# Designing a minibinder against a JAB domain-containing protein

The target is a JAB domain-containing protein from Pseudomonadota.

Target sequence: MVTISLPNDQRAQLRNCLRGAGRREIGGILMGEQVAPDHFRIVDFSVDETTGTAAHFVRSPDHHAQALDIFFRKTGSDFKRFNYLGEWHSHPSFPVRPSHEDVISMQSLVNGERDIDFSALLIVRLRCLFLLEAAAYMFIRNQACVHVELTM

Starting binder sequence: MSKLERLLKLMERFLKRAKKNGGKNVDIKGLKQVINFLIYLFSSSSKSPSPKYKPIVDVFLDFLERKLKEEE

All structures here are modeled, and every effect on binding is a prediction drawn from them, not a measurement.

## 1. Positions 27 and 39

The first candidate has glutamate in place of Asp27, in a binder loop, and phenylalanine in place of Ile39, in helix 2. Computed binding goes down. Neither the starting binder nor this candidate docks reliably, so contacts cannot explain the difference. The starting binder remains the parent sequence, on which the next mutations are made.

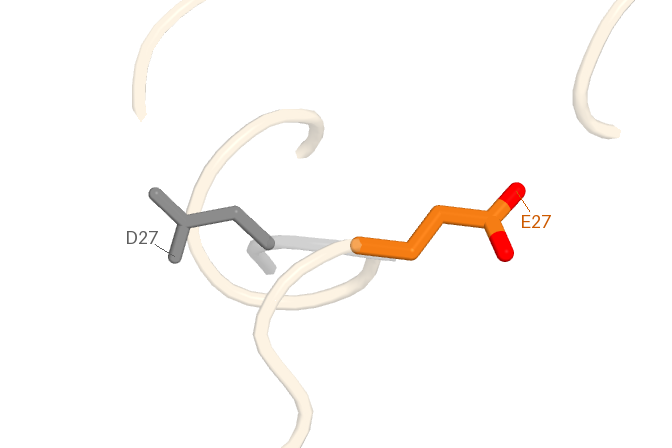
Glutamate (orange) in place of Asp27 (gray), with the old binder laid onto the new pose; target residues, blue in close-ups, are too distant to appear. The close-ups each come from a single predicted structure, whose polar contacts are dashed; the text counts only contacts that most of the models share.

## 2. Position 60

Methionine in place of Phe60, in binder helix 3, is predicted to weaken binding. A flexible side chain replaces an aromatic ring, but there is still no trustworthy pose to interpret. The mutation is dropped.

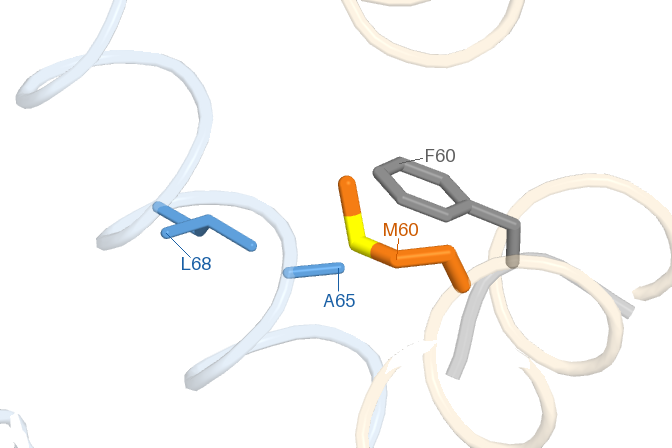
Methionine in place of Phe60, with target Ala65 and Leu68 drawn and the old binder laid onto the new pose.

## 3. Positions 41 and 42

With isoleucine in place of Leu41 and tyrosine in place of Phe42, both in helix 2, predicted affinity increases. The binder now settles into a defined position. Its Ile41 rests against target Phe57 and Pro61, while its Tyr42 lies along target Pro61, Asp62 and Ala65 and hydrogen-bonds to Asp62.

Isoleucine suits a nonpolar patch, and tyrosine adds a hydroxyl that can donate a hydrogen bond to a carboxylate. Either could account for the gain. This candidate becomes the parent sequence.

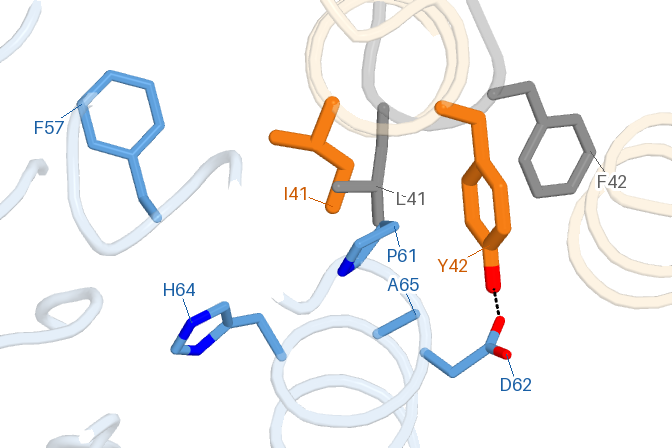
Isoleucine in place of Leu41 and tyrosine in place of Phe42, with target Phe57, Pro61, Asp62 and Ala65.

## 4. Position 61

Methionine in place of Leu61, in helix 3, is predicted to strengthen binding. Neither side chain keeps contact with the target. Elsewhere, binder Leu10 now meets target Ala65, and binder Asn21 meets target Gly76. The effect is probably indirect, perhaps through a change in how the binder's helices fit together. Met61 is carried forward.

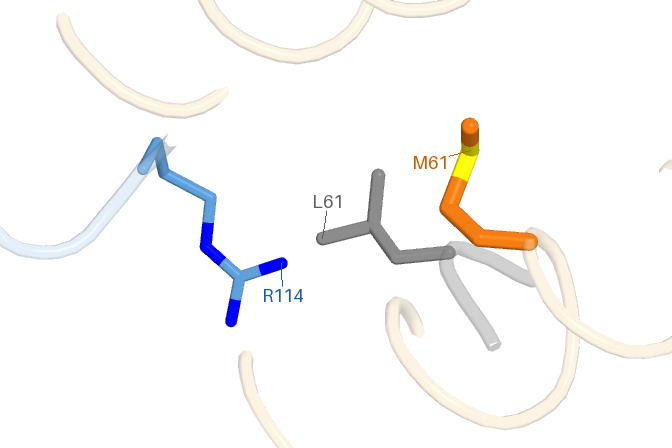
Methionine in place of Leu61, shown with target Arg114.

## 5. Positions 14, 32 and 33

This candidate combines leucine in place of Phe14, alanine in place of Lys32 and arginine in place of Gln33, and computed binding goes up. In helix 2, Gln33 only brushes target Tyr84, Ile116, Asp117 and Phe118. Arg33 instead lies against target Tyr84 and Phe118 and hydrogen-bonds to their backbones. Arginine suits these strand residues because its long side chain can run beside aromatic rings and donate hydrogen bonds to carbonyl oxygens.

In helix 1, Phe14 presses on target Leu68, Asp69 and Phe72, whereas the smaller leucine just grazes the latter two. Binder position 32 has no lasting contact before or after. Arg33 is a plausible contributor, but its effect is not isolated. All three mutations enter the parent sequence.

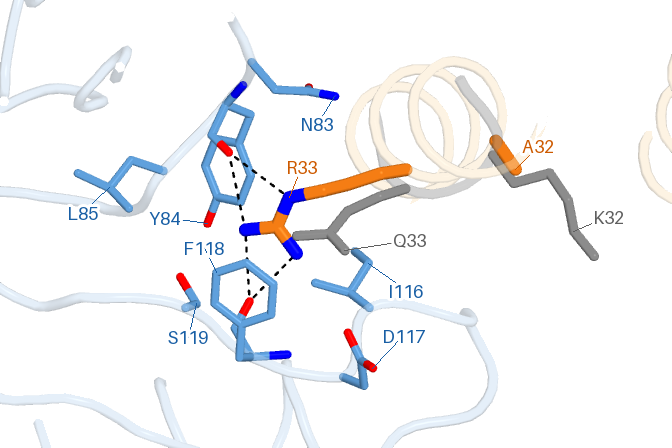
Arginine in place of Gln33 and alanine in place of Lys32, with target residues including Tyr84, Leu85, Ile116 and Phe118.

## 6. Position 38

With valine in place of Leu38, in helix 2, predicted affinity decreases. Leucine sits against target Ala65, while the shorter valine only skims target Leu68. Binder Arg6 loses its salt bridge to target Asp62, binder Leu10 leaves target Ala65, and binder Asp27 approaches the like-charged target Asp78. New packing by binder Val26 and Val34 apparently does not compensate. Leu38 stays.

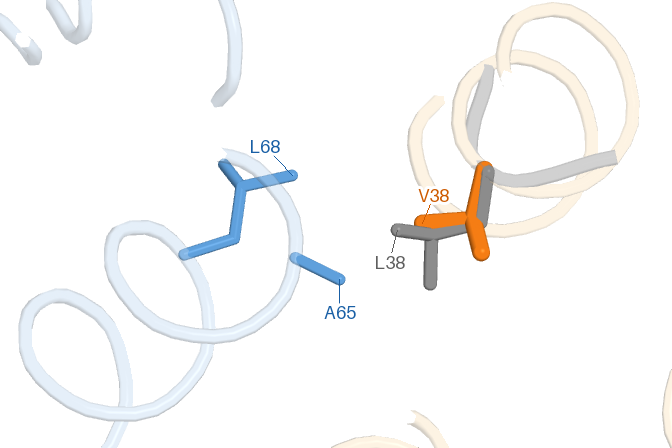
Valine in place of Leu38, with target Ala65 and Leu68.

## 7. Positions 33, 37 and 54

Leucine in place of Arg33, tyrosine in place of Phe37 and threonine in place of Lys54 are together predicted to weaken binding greatly. The candidate has no dependable pose, so the only clues come from the parent sequence.

There, Phe37 in helix 2 nestles among target Ile29, Leu68 and Tyr84, where an added hydroxyl might be costly to bury. Lys54 in helix 3 forms a salt bridge with target Glu113, though it also lies near target Arg114. Threonine cannot make that bridge, and a leucine side chain cannot supply the hydrogen bonds of binder Arg33. Any of these changes could matter, and none is kept.

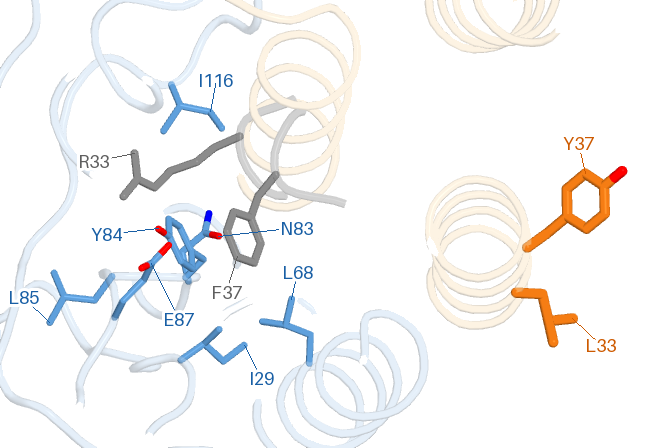
Tyrosine in place of Phe37 and leucine in place of Arg33, laid onto the earlier pose with target Ile29, Leu68, Tyr84 and Ile116.

## 8. Positions 37 and 54

Given methionine in place of Phe37 and phenylalanine in place of Lys54, computed binding goes down sharply. Docking again becomes uncertain. Methionine is nonpolar but lacks the broad ring that meets target Ile29, Leu68 and Tyr84, and phenylalanine has no charge to pair with target Glu113. The two effects cannot be separated, and the parent sequence is unchanged.

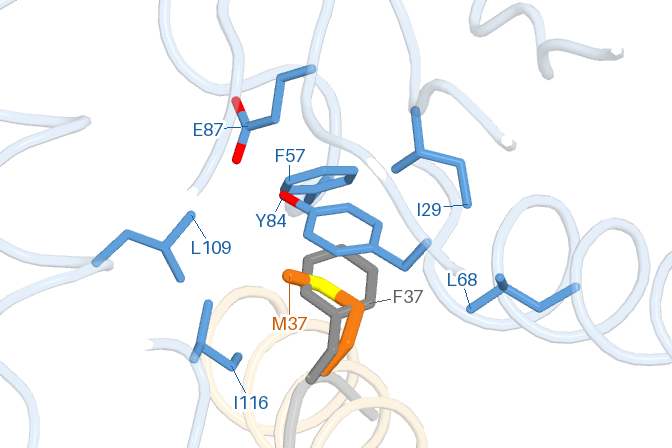
Methionine in place of Phe37, with target residues including Ile29, Phe57, Leu68 and Tyr84.

## 9. Positions 33, 36 and 37

The next candidate carries asparagine in place of Arg33, glycine in place of Asn36 and alanine in place of Phe37. Predicted affinity decreases steeply, and no reliable pose remains.

In the parent sequence, Asn36 lies against the target loop of Arg114, Asp115 and Ile116. The mutations therefore shorten three interface side chains on helix 2 at once, which probably removes much of its fit to the target. They are discarded.

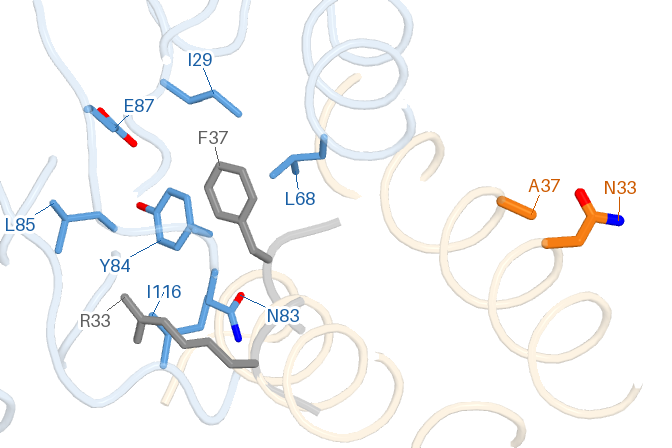
Asparagine in place of Arg33 and alanine in place of Phe37, laid onto the earlier pose with target Ile29, Leu68, Tyr84 and Leu85.

## 10. Positions 13, 36 and 42

With tyrosine in place of Arg13, glutamine in place of Asn36 and leucine in place of Tyr42, computed binding goes far down. The binder can no longer be placed with confidence.

Tyrosine cannot reproduce the salt bridge from Arg13, in helix 1, to target Asp69. Leucine lacks the hydroxyl that reaches target Asp62, and the longer glutamine may fit the target loop around Asp115 less well. Which change matters most is unknown, and the parent sequence stands.

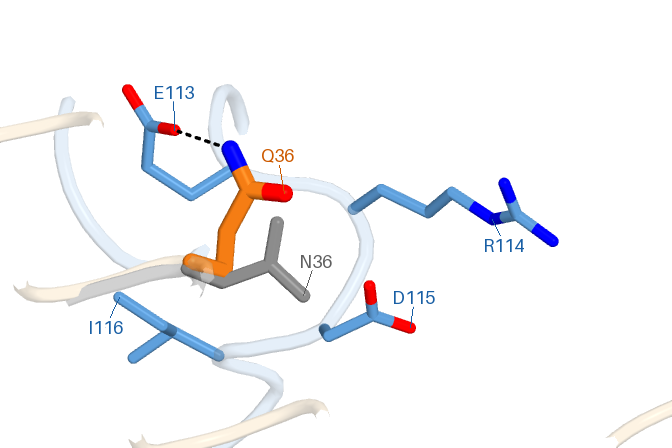
Glutamine in place of Asn36, with target Glu113, Arg114, Asp115 and Ile116.

## 11. Position 60

Alanine in place of Phe60, in helix 3, is predicted to strengthen binding greatly. Neither residue holds a contact with the target, and the interface changes appear around helix 1. Binder Leu4 now rests on target Pro61, and the backbones of binder Leu4 and Glu5 hydrogen-bond to target Asp62. The start of a helix exposes backbone NH groups, which are natural partners for a carboxylate.

Salt bridges from binder Arg6 to target Asp62 and from binder Arg17 to target Asp69 disappear, although Arg17 also escapes the like charge of target Arg73. One inference is that a much smaller side chain lets the helices repack and present helix 1 differently. Methionine brings no such gain in candidate 2, but it is bulkier and sits in a different sequence background. Ala60 joins the parent sequence.

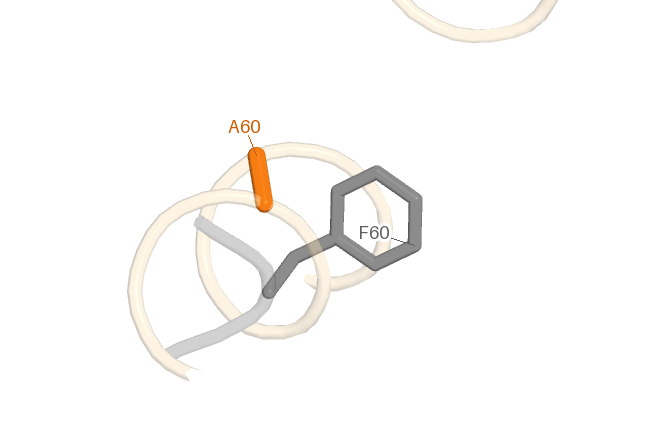
Alanine in place of Phe60, with no target residue near enough to draw.

## 12. Positions 36 and 69

For a candidate with glycine in place of Asn36 and glutamate in place of Lys69, predicted affinity decreases sharply. In the current parent sequence, Asn36 hydrogen-bonds to target Arg114 and fits against the adjoining loop. Glycine scarcely reaches target Arg114 and Ile116, and it may also destabilize helix 2.

The pose shifts, trading the contacts of binder Leu4 and Glu5 for the earlier salt bridges. Binder position 69, in helix 3, has no persistent target contact with either residue, but its charge reversal could act indirectly. Neither mutation is retained.

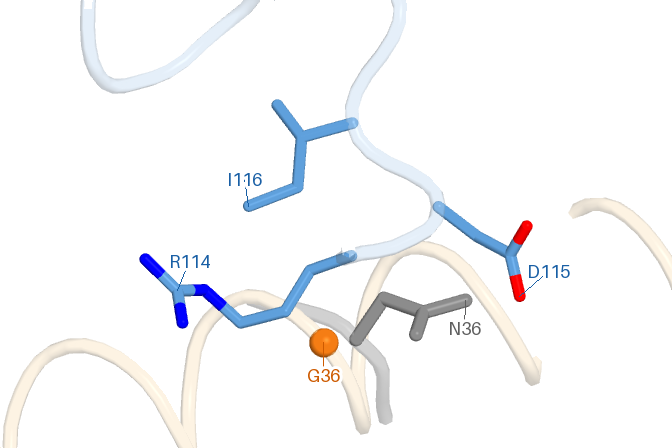
Glycine in place of Asn36, with target Arg114, Asp115 and Ile116.

## 13. Position 57

Leucine in place of Val57, in helix 3, sends computed binding far down. Neither side chain engages the target steadily. Yet the backbones of binder Leu4, Glu5 and Arg6 lose their hydrogen bonds to target Asp62, and binder Lys3 comes to lean on that residue instead. Extra bulk about one turn from binder Ala60 may disturb the packing that positions helix 1. Val57 stays.

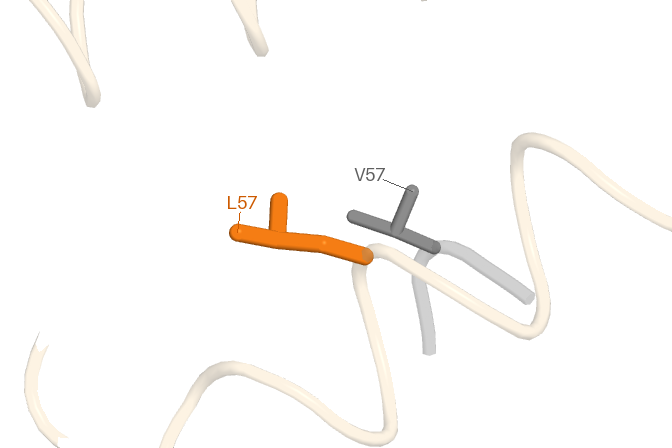
Leucine in place of Val57, with no target residue close enough to show.

## 14. Position 21

Arginine in place of Asn21, in a binder loop, is predicted to weaken binding by a wide margin. Asn21 has no stable contact in the current parent sequence, whereas arginine reaches target Ser77 and Asp78 and forms a salt bridge with the latter. Binder Arg6 and Arg17 also recover their salt bridges.

However, Arg17 is again near target Arg73, and binder Leu4 and Glu5 lose their hold on the target's Pro61 and Asp62 patch. The added salt bridges seem to be worth less than the arrangement they displace. The mutation is dropped.

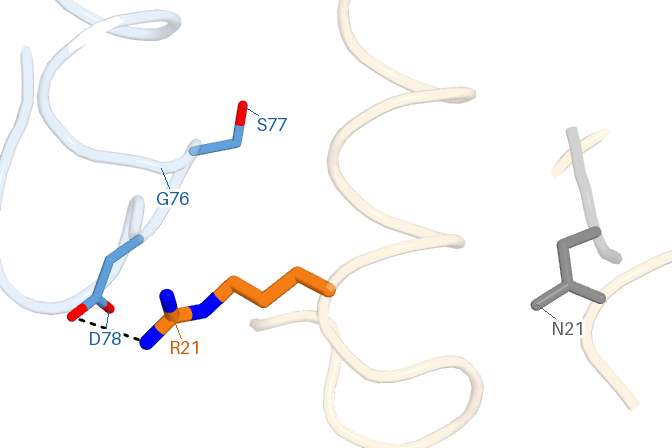
Arginine in place of Asn21, with target Gly76, Ser77 and Asp78 drawn and the old binder laid onto the new pose.

## 15. Position 37

With alanine in place of Phe37 as the only mutation, predicted affinity decreases greatly. The ring occupies a largely nonpolar pocket formed by target Ile29, Phe57, Leu68, Tyr84 and Ile116, of which alanine reaches only Tyr84. The binder moves, and its Leu4 and Glu5 contacts are lost.

This candidate isolates the importance of Phe37, which likely anchors the pose by filling the pocket. The parent sequence keeps it.

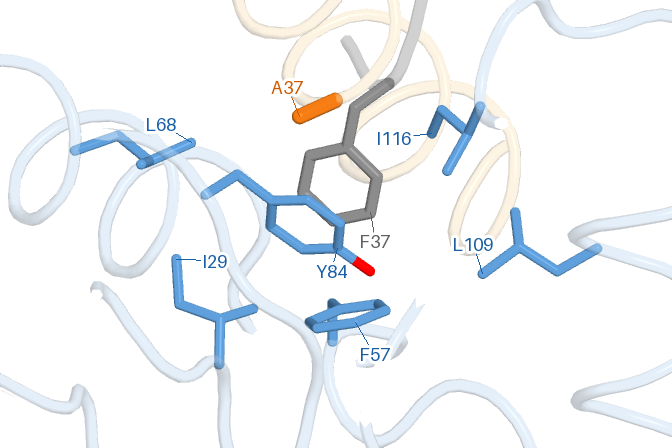
Alanine in place of Phe37, with target Ile29, Phe57, Leu68, Tyr84, Leu109 and Ile116.

## 16. Positions 14 and 44

When the binder has phenylalanine in place of Leu14 and glutamine in place of Ser44, computed binding goes down steeply. Leu14 rests against target Phe79, but the restored phenylalanine finds no consistent target partner. In helix 2, Gln44 makes fuller contact with target Val58 than serine does.

The pose changes, bringing binder Leu38 and Tyr42 back onto the target while the contacts of binder Leu4 and Glu5 vanish. The larger ring may displace helix 1, although the glutamine could also be responsible. Neither mutation is carried forward.

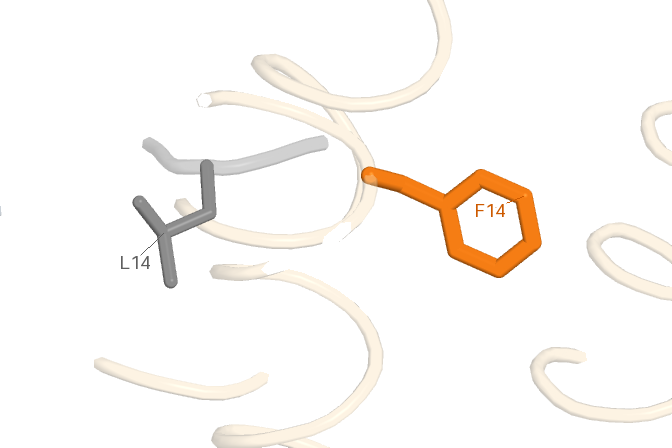
Phenylalanine in place of Leu14, with the old binder laid onto the new pose and no target residue near enough to draw.

## The resulting design

Candidate 11 has the strongest predicted binding overall. It differs from the start by carrying Leu14, Ala32, Arg33, Ile41, Tyr42, Ala60 and Met61, and its interface is modeled with confidence.

Final binder sequence: MSKLERLLKLMERLLKRAKKNGGKNVDIKGLARVINFLIYIYSSSSKSPSPKYKPIVDVAMDFLERKLKEEE

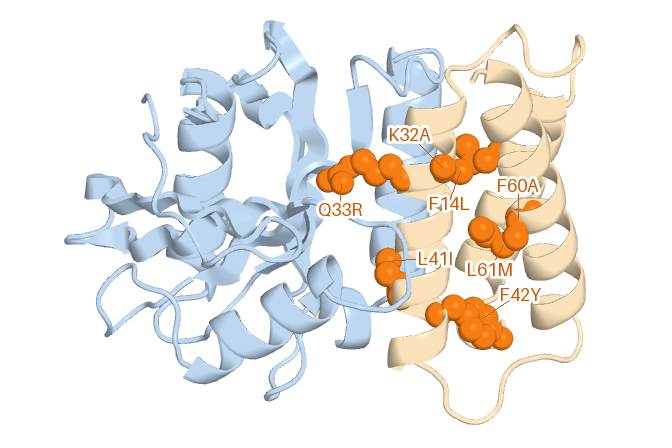
The whole final complex, with the target pale blue, the binder pale orange and side chains that differ from the start as orange spheres.

## What this target wants from a binder

On binder helix 2, the predictions favor phenylalanine at position 37 to fill the target's nonpolar pocket. They also favor arginine at 33, which hydrogen-bonds to the backbones of target Tyr84, Leu85 and Phe118, and asparagine at 36, which hydrogen-bonds to target Arg114, though the evidence for these two comes from combined mutations. Binder Tyr40 and Ile41 cover target Phe57 with aromatic and aliphatic surface. Binder Tyr42 is retained but is not among the final contacts.

Around helix 1, the models favor the backbone of binder residues 4 to 7 hydrogen-bonding to target Asp62, with leucines at 4, 7 and 10 along the same target helix and Arg13 paired with target Asp69. Aliphatic side chains at binder positions 14, 26, 31 and 34 gather around target Phe79. Away from the interface, the preferred binder residues are Val57, a small alanine at 60 and Met61.

The predictions argue against removing the ring at binder position 37, shortening Leu38, adding bulk at 57 or 60, and gaining salt bridges at the expense of the backbone hydrogen bonds to target Asp62.